A nanobody against Fusarium ATP phosphoribosyltransferase

The target is a protein annotated as ATP phosphoribosyltransferase, or possibly one domain of it, from the Fusarium fujikuroi species complex.

Target sequence: MASLRRFSLVFYVPPASASACKTAIFKAGAGRYPGPGGYTECAWQTSGIGQFRPGDAANPAIGKVGELEETPEVRVETLIVGEETVRKAVAALKEAHPYEECPYQVYRVEDF

Starting nanobody: QVQLQESGGGLVQAGGSLRLSCAASGTTKTAYDWGWYRQAPGKEREFVATITFIGKTNYADSVKGRFTISRDNAKNTVYLQMNSLKPEDTAVYYCAVISISFHTGRPSRVYWGQGTQVTVSS

This is the structural model for those sequences.
């Protein structure tokens, strides 16, 4: 049978919400290979700082030019096996994530 | 859709105080920046105060030291305590909720309340 494709899901989240987001995507099948006996809830994360400088077009109601802003974030990475599982995991992530617009990327992992 | 309801406006004598409230409903999301803005007759809407989802505050120079923005996350409500009010503070005050979009580089979505009138008499 055709082998399932592998993907890396990466997302960014405020530290207080990292656990809820991980729980949601693991329940959707992220962080594991299909079948019995393997590890589950597999992920890697790192604490860091998100930064941006607000502008008039981005936040016109706040002012013309903002100072550089920094906010604590966690970057989470997990392997997902199967395209359907990626779709389910991304949907679960969007629902659990505290931002209205969820910051994530999905990368295809090649076999060499 | 985010819906905002302001309250606490009214008529007050110069030197007096008012406390505005703004409650959000219609969203399951928790990470928003909040702001208060005001518009006097014949003028453009202007910035008054903001509080970010991590609690950082900013104020317009004209209100620094007199106004305080604060937030109650349990009630999904933001407040504006206005002290030492002046006739030039007379305006319709609007609450705004601002989405977090810096990861995408796209403009934030801004949701506005209906406004509450503040009138400061001499």

The site spans a strand surface bearing Tyr12, Phe52, Glu69 and Glu73, the loop around Ala58, and a helix ending near Lys94 that leads into a loop through Glu100 and Glu101. Numbering is sequential along each chain, without an antibody scheme. Every structure and outcome here is computed, and none is measured. Each variant is built on and compared with the incumbent, the best design so far.

Q: Does K29R+Y111F make a better or a worse predicted binder?

A: A far worse one. In the starting design, Lys29 of CDR1 hydrogen-bonds to the target's backbone at Lys94, Glu95 and His97, while Tyr111 of CDR3 hydrogen-bonds to target Glu100. Arginine reshapes the charged tip and phenylalanine lacks the hydroxyl. The variant yields no reliable bound structure, so we cannot apportion blame.

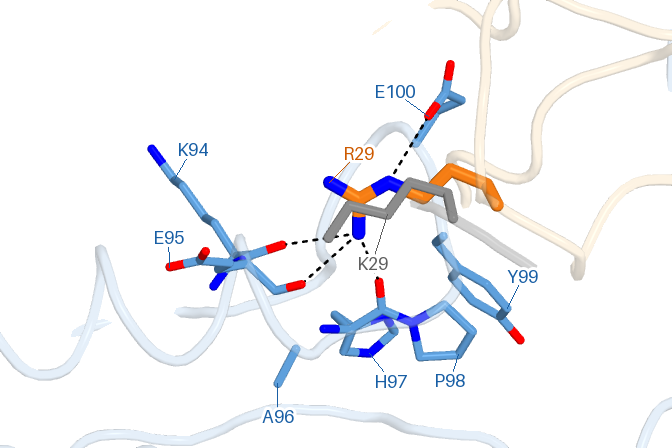
K29R beside target Lys94 through Glu100, with the old side chain gray, the new one orange and the target's residues blue. Dashes in these pictures mark polar contacts in a single prediction; the text follows the consensus of the predictions, so the two can differ.

Q: Does F102I hurt predicted binding?

A: No, it helps. The binder's Phe102, in CDR3, rests against target Gly50, Phe52 and Thr71; isoleucine keeps only Phe52. Nearby, binder Phe53 reaches that same Phe52 and binder Thr104 reaches target Pro103. Perhaps a smaller hydrophobic side chain lets the loop settle better. F102I is carried forward.

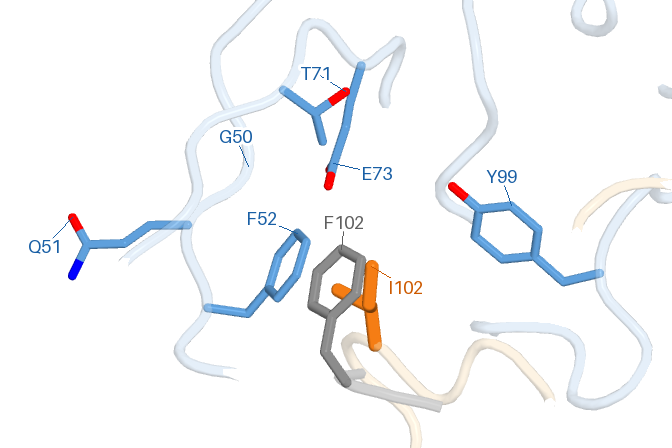
F102I near target Gly50, Phe52 and Thr71.

Q: Does T30Y+V110N leave modelled binding intact?

A: Yes, essentially untouched. In CDR1, Thr30 only grazes target Pro98, whereas tyrosine lies against it and hydrogen-bonds to target Ser17. In CDR3, asparagine trades valine's faint contact with target Ala58 for an equally faint one with Ala57. The added contacts bring no net gain, and the incumbent stays.

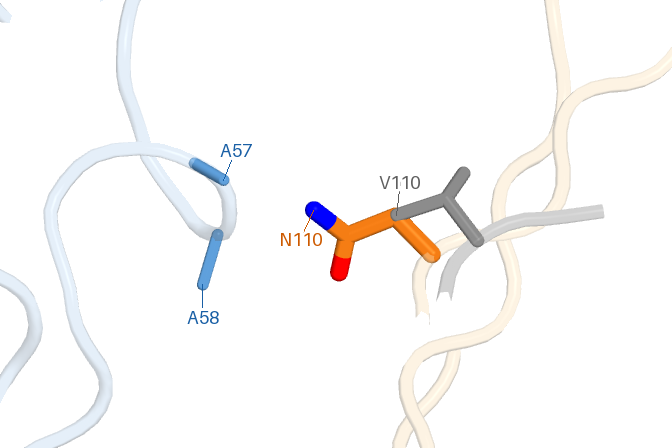
V110N beside target Ala57 and Ala58.

Q: What is the impact of K29R+Y111S on predicted binding strength?

A: It decreases. The binder's Arg29 still bonds to the backbone of target Lys94 and His97, but loses Glu95 and the packing against Pro98 and Tyr99. Serine at 111 appears too short to hold target Glu100 as tyrosine does. Either loss could matter, and we keep neither mutation.

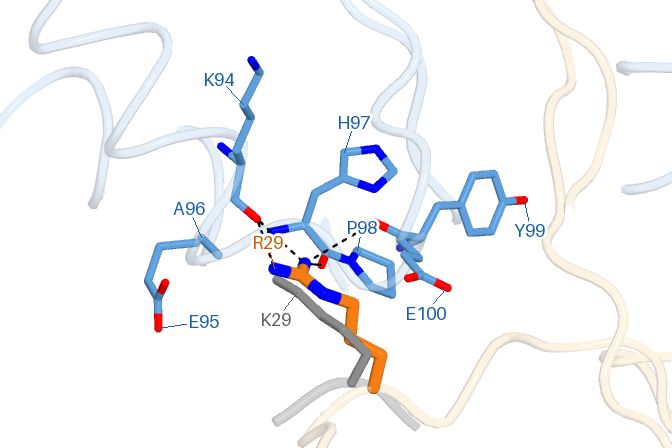
K29R with target Lys94, Glu95, His97 and the adjoining loop.

Q: Is the binder expected to be better or worse with K29Y+S101K?

A: Far worse, with no trustworthy pose to inspect. Tyrosine replaces the lysine amine that bonds to the target's backbone with a bulky, neutral ring. In CDR3, Ser101 barely meets target Glu101, and although lysine could in principle pair with that acid, we cannot see whether it does. The pair is dropped.

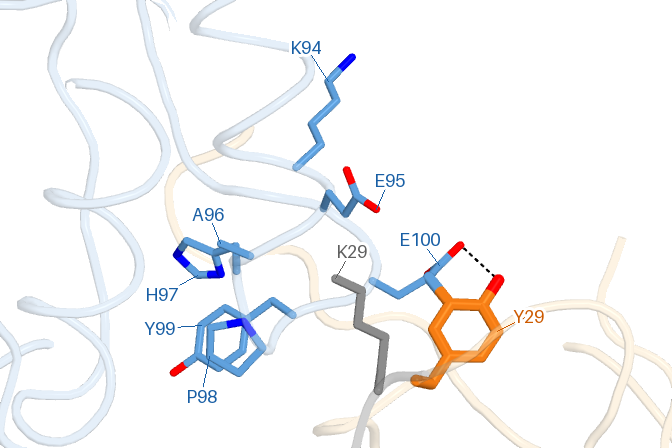
K29Y beside target Lys94 through Glu100.

Q: Does I102V weaken binding in the model?

A: No, it is essentially unchanged. Valine, one carbon smaller, still packs against target Phe52. Some contacts elsewhere lapse, including the salt bridge from binder Arg106 to target Glu101, at no evident cost. Either branched hydrophobic residue seems to serve, and Ile102 stays.

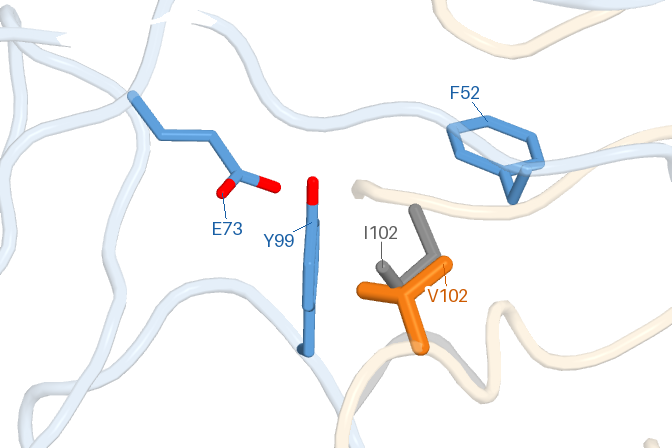
I102V near target Phe52, Glu73 and Tyr99.

Q: Does predicted binding survive H103Y intact?

A: No, it is impaired. The binder's His103, in CDR3, sits against target Tyr12, Glu73 and Pro103 and hydrogen-bonds to Glu73. Tyrosine keeps Tyr12 and a backbone hydrogen bond to target Gln105, but loses Glu73 and Pro103. The longer ring probably puts its polar group in the wrong place, so histidine remains.

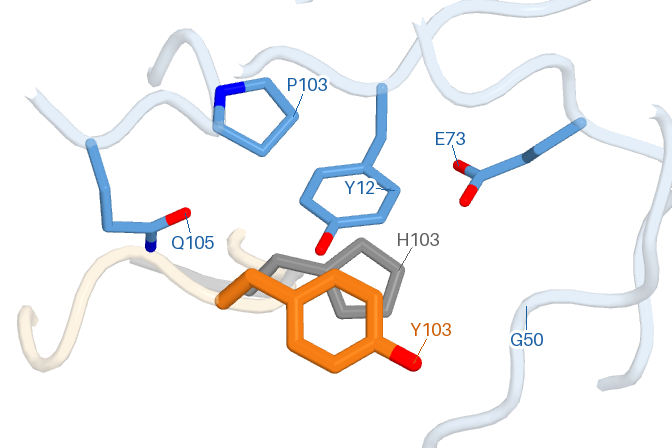
H103Y among target Tyr12, Glu73, Pro103 and Gln105.

Q: How does H103K+T104L affect computed binding strength?

A: It falls sharply, and no convincing complex forms. Lysine might complement target Glu73, but it lacks histidine's flat ring. Leucine enlarges the binder's Thr104, which already fits against target Glu101 and Pro103. Either change could disrupt CDR3, and both are discarded.

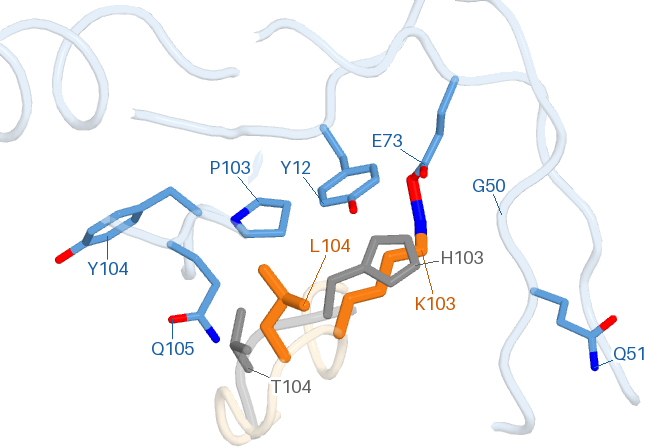
H103K+T104L near target Tyr12, Glu73 and Pro103.

Q: Would you expect a better or a worse binder from V110Y?

A: Neither; it is predicted to stay comparable. Where valine skims target Ala58, the larger tyrosine reaches target Asp56 and Ile62. Binder framework residues Tyr37 and Phe47 also gain contacts. More buried surface evidently need not mean improvement, and the incumbent keeps Val110.

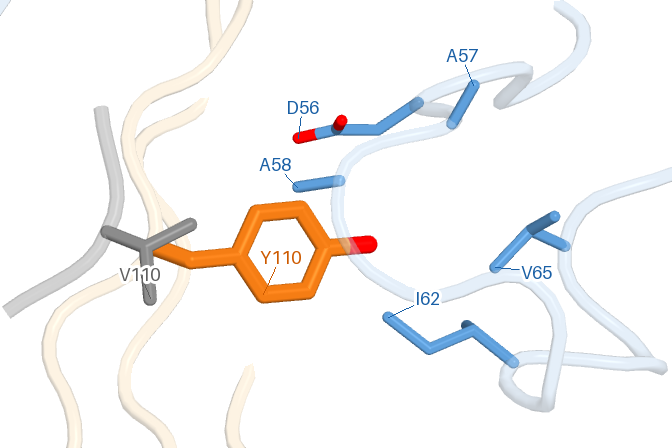
V110Y near target Asp56, Ala58 and Ile62.

Q: Does S99T harm modelled binding?

A: No, it improves it. The binder's Ser99, in CDR3, lies against target Glu100, and threonine touches Glu101 as well. Its extra methyl group may fill a small gap or steady the loop while preserving the hydroxyl. S99T joins F102I in the incumbent.

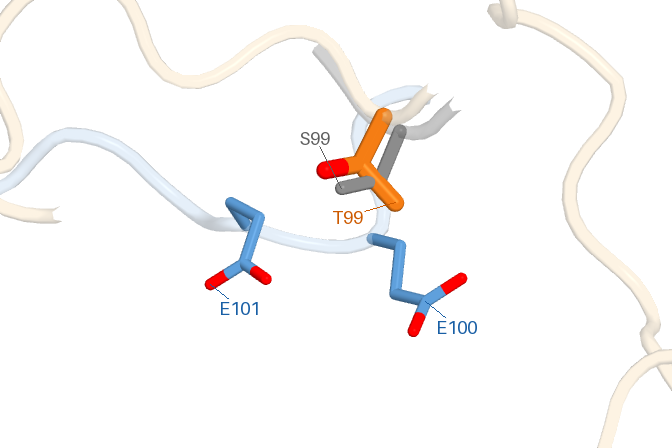
S99T beside target Glu100 and Glu101.

Q: Does T52K+K56R preserve predicted binding?

A: Yes, and it improves it. Both positions are in CDR2. Thr52 hardly reaches target Glu69, whereas the long, positive lysine packs against it and forms a salt bridge. Meanwhile, Lys56's salt bridge to target Glu67 disappears, and arginine only brushes Leu68 and Glu69. The new bridge is a plausible cause, but the mutations arrive together, and both are carried forward.

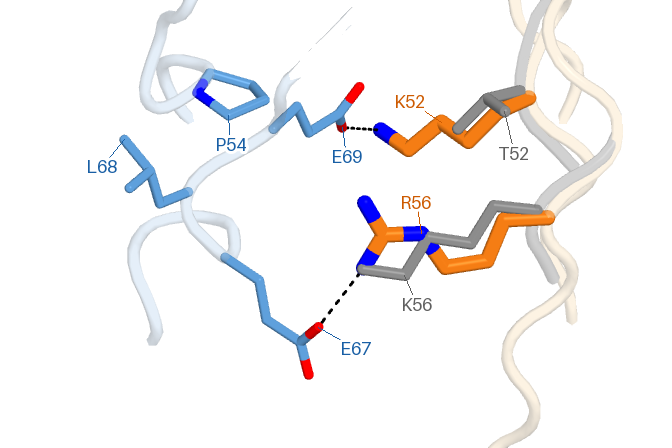
T52K+K56R near target Glu67, Leu68 and Glu69.

Q: What does T99Y do to expected binding strength?

A: It lowers it. Tyrosine contacts target Glu100 as threonine does, but binder Tyr32 loses its hydrogen bond and packing with that glutamate, and binder Lys29 loses contact with target Tyr99. The big ring seems to crowd its neighbors. We keep Thr99.

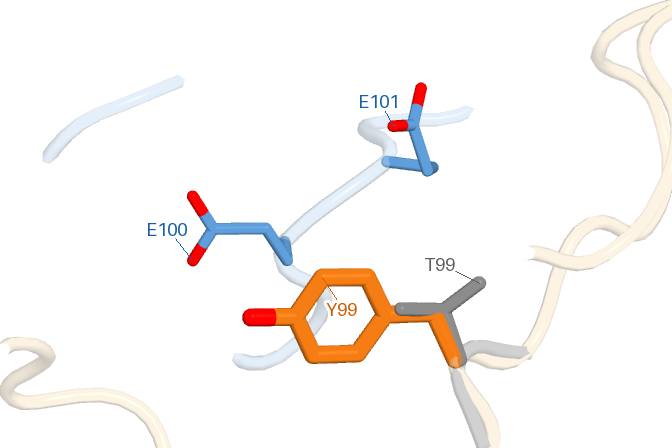
T99Y beside target Glu100 and Glu101.

Q: Is K52T+S101A predicted to give a better or a worse binder?

A: A worse one. Restoring threonine removes the binder's Lys52 salt bridge to target Glu69, although binder Arg56 steps in to pair with that acid. Alanine at 101 stays as marginal as serine, yet binder Arg106 loses its bridge to target Glu101. This fits a role for Lys52 without isolating it. The incumbent stands.

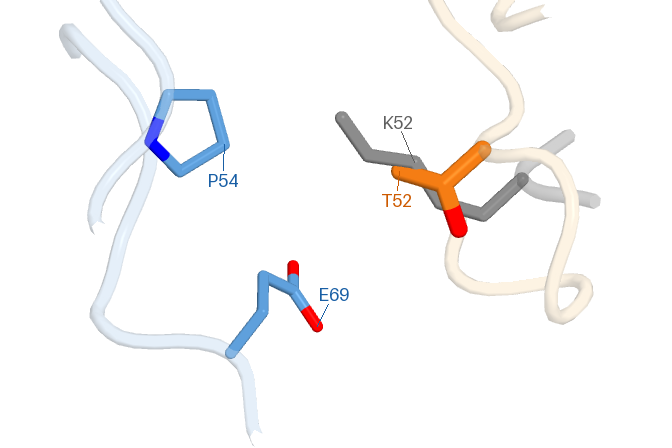
K52T near target Pro54 and Glu69.

Q: Does I54H+S101Y hurt computed binding?

A: Yes, severely. In CDR2, Ile54 makes only glancing contact with target Glu70 and Thr71, while histidine hydrogen-bonds to target Thr71 and Tyr99. Tyrosine at 101 still scarcely touches target Glu101, and binder Trp112 leaves target Ala58. These contacts do not explain so large a drop. Neither mutation is kept.

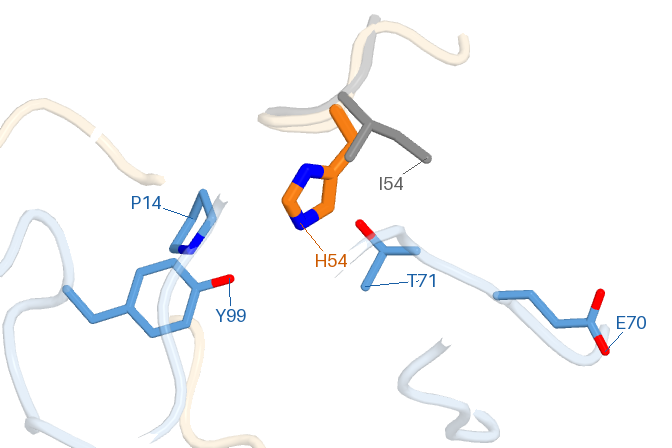
I54H near target Glu70, Thr71 and Tyr99.

Q: Does H103N leave predicted binding intact?

A: No, it impairs it. Like tyrosine, asparagine retains target Tyr12 and the backbone bond to Gln105 while losing Glu73 and Pro103. A larger and a smaller polar residue fall short in the same way, suggesting that histidine's particular shape and reach matter. His103 stays.

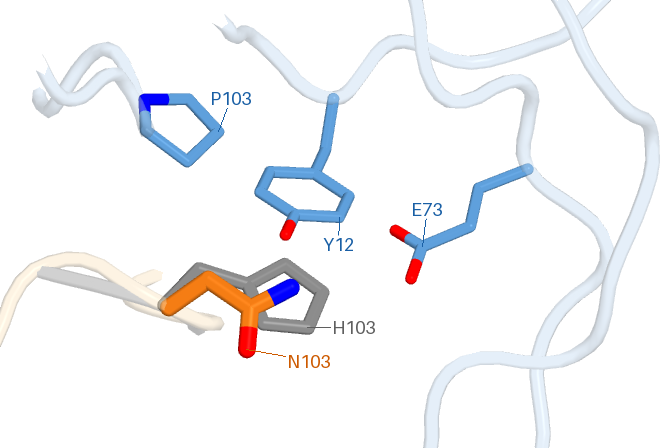
H103N among target Tyr12, Glu73 and Pro103.

Q: What is the effect of K29M on modelled binding strength?

A: It drops steeply. Methionine has roughly lysine's length and still packs against target Glu100, but without the amine it loses the bonds to the backbone of Lys94, Glu95 and His97. Binder Tyr32 also lets go of Glu100. Carbonyl oxygens exposed at the end of a helix welcome a positive hydrogen-bond donor, which probably explains the loss. Lys29 remains.

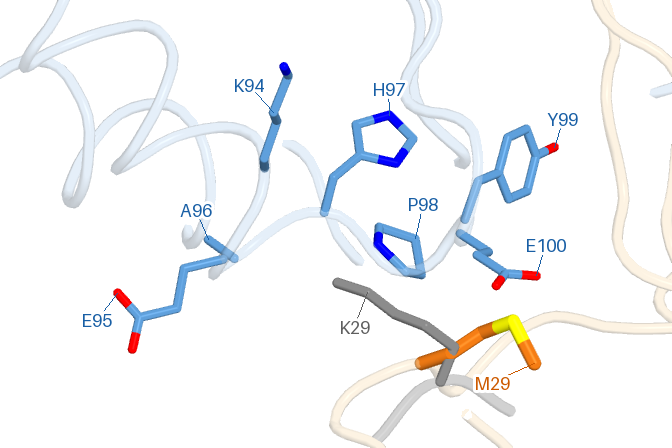
K29M beside target Lys94, Glu95, His97 and Glu100.

The best design overall carries T52K+K56R+S99T+F102I. It is predicted to bind far better than the starting nanobody, and its interface is modelled with confidence.

Final sequence: QVQLQESGGGLVQAGGSLRLSCAASGTTKTAYDWGWYRQAPGKEREFVATIKFIGRTNYADSVKGRFTISRDNAKNTVYLQMNSLKPEDTAVYYCAVITISIHTGRPSRVYWGQGTQVTVSS

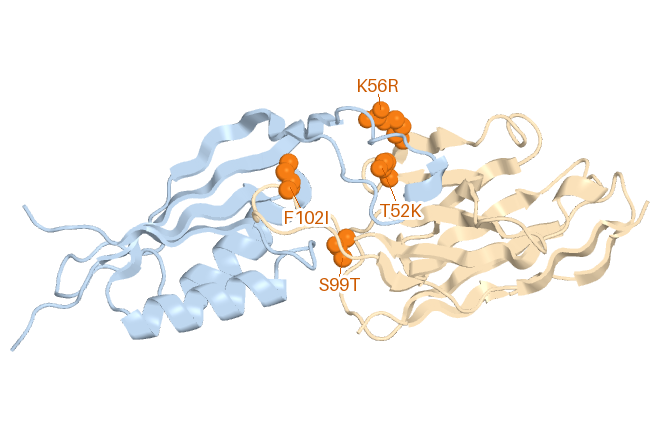
The whole final complex, with the target pale blue, the binder pale orange and the side chains that differ from the start as orange spheres.

What, then, does this target want? The predictions favor a lysine at binder position 29 to cap the target's helix, and a histidine at 103 to fit among target Tyr12, Glu73 and Pro103. They favor isoleucine or valine at 102 against target Phe52, and a compact threonine at 99 beside target Glu100. The target's acids are met by donors and positive charges: binder Tyr32, Arg109 and Tyr111 at Glu100, Arg106 at Glu101, and Lys52 at Glu69, whose predicted benefit is seen only together with Arg56. Position 110 appears tolerant. The predictions argue against replacing Lys29 or His103, against a bulky ring at 99, and against counting on extra contacts alone to improve a design.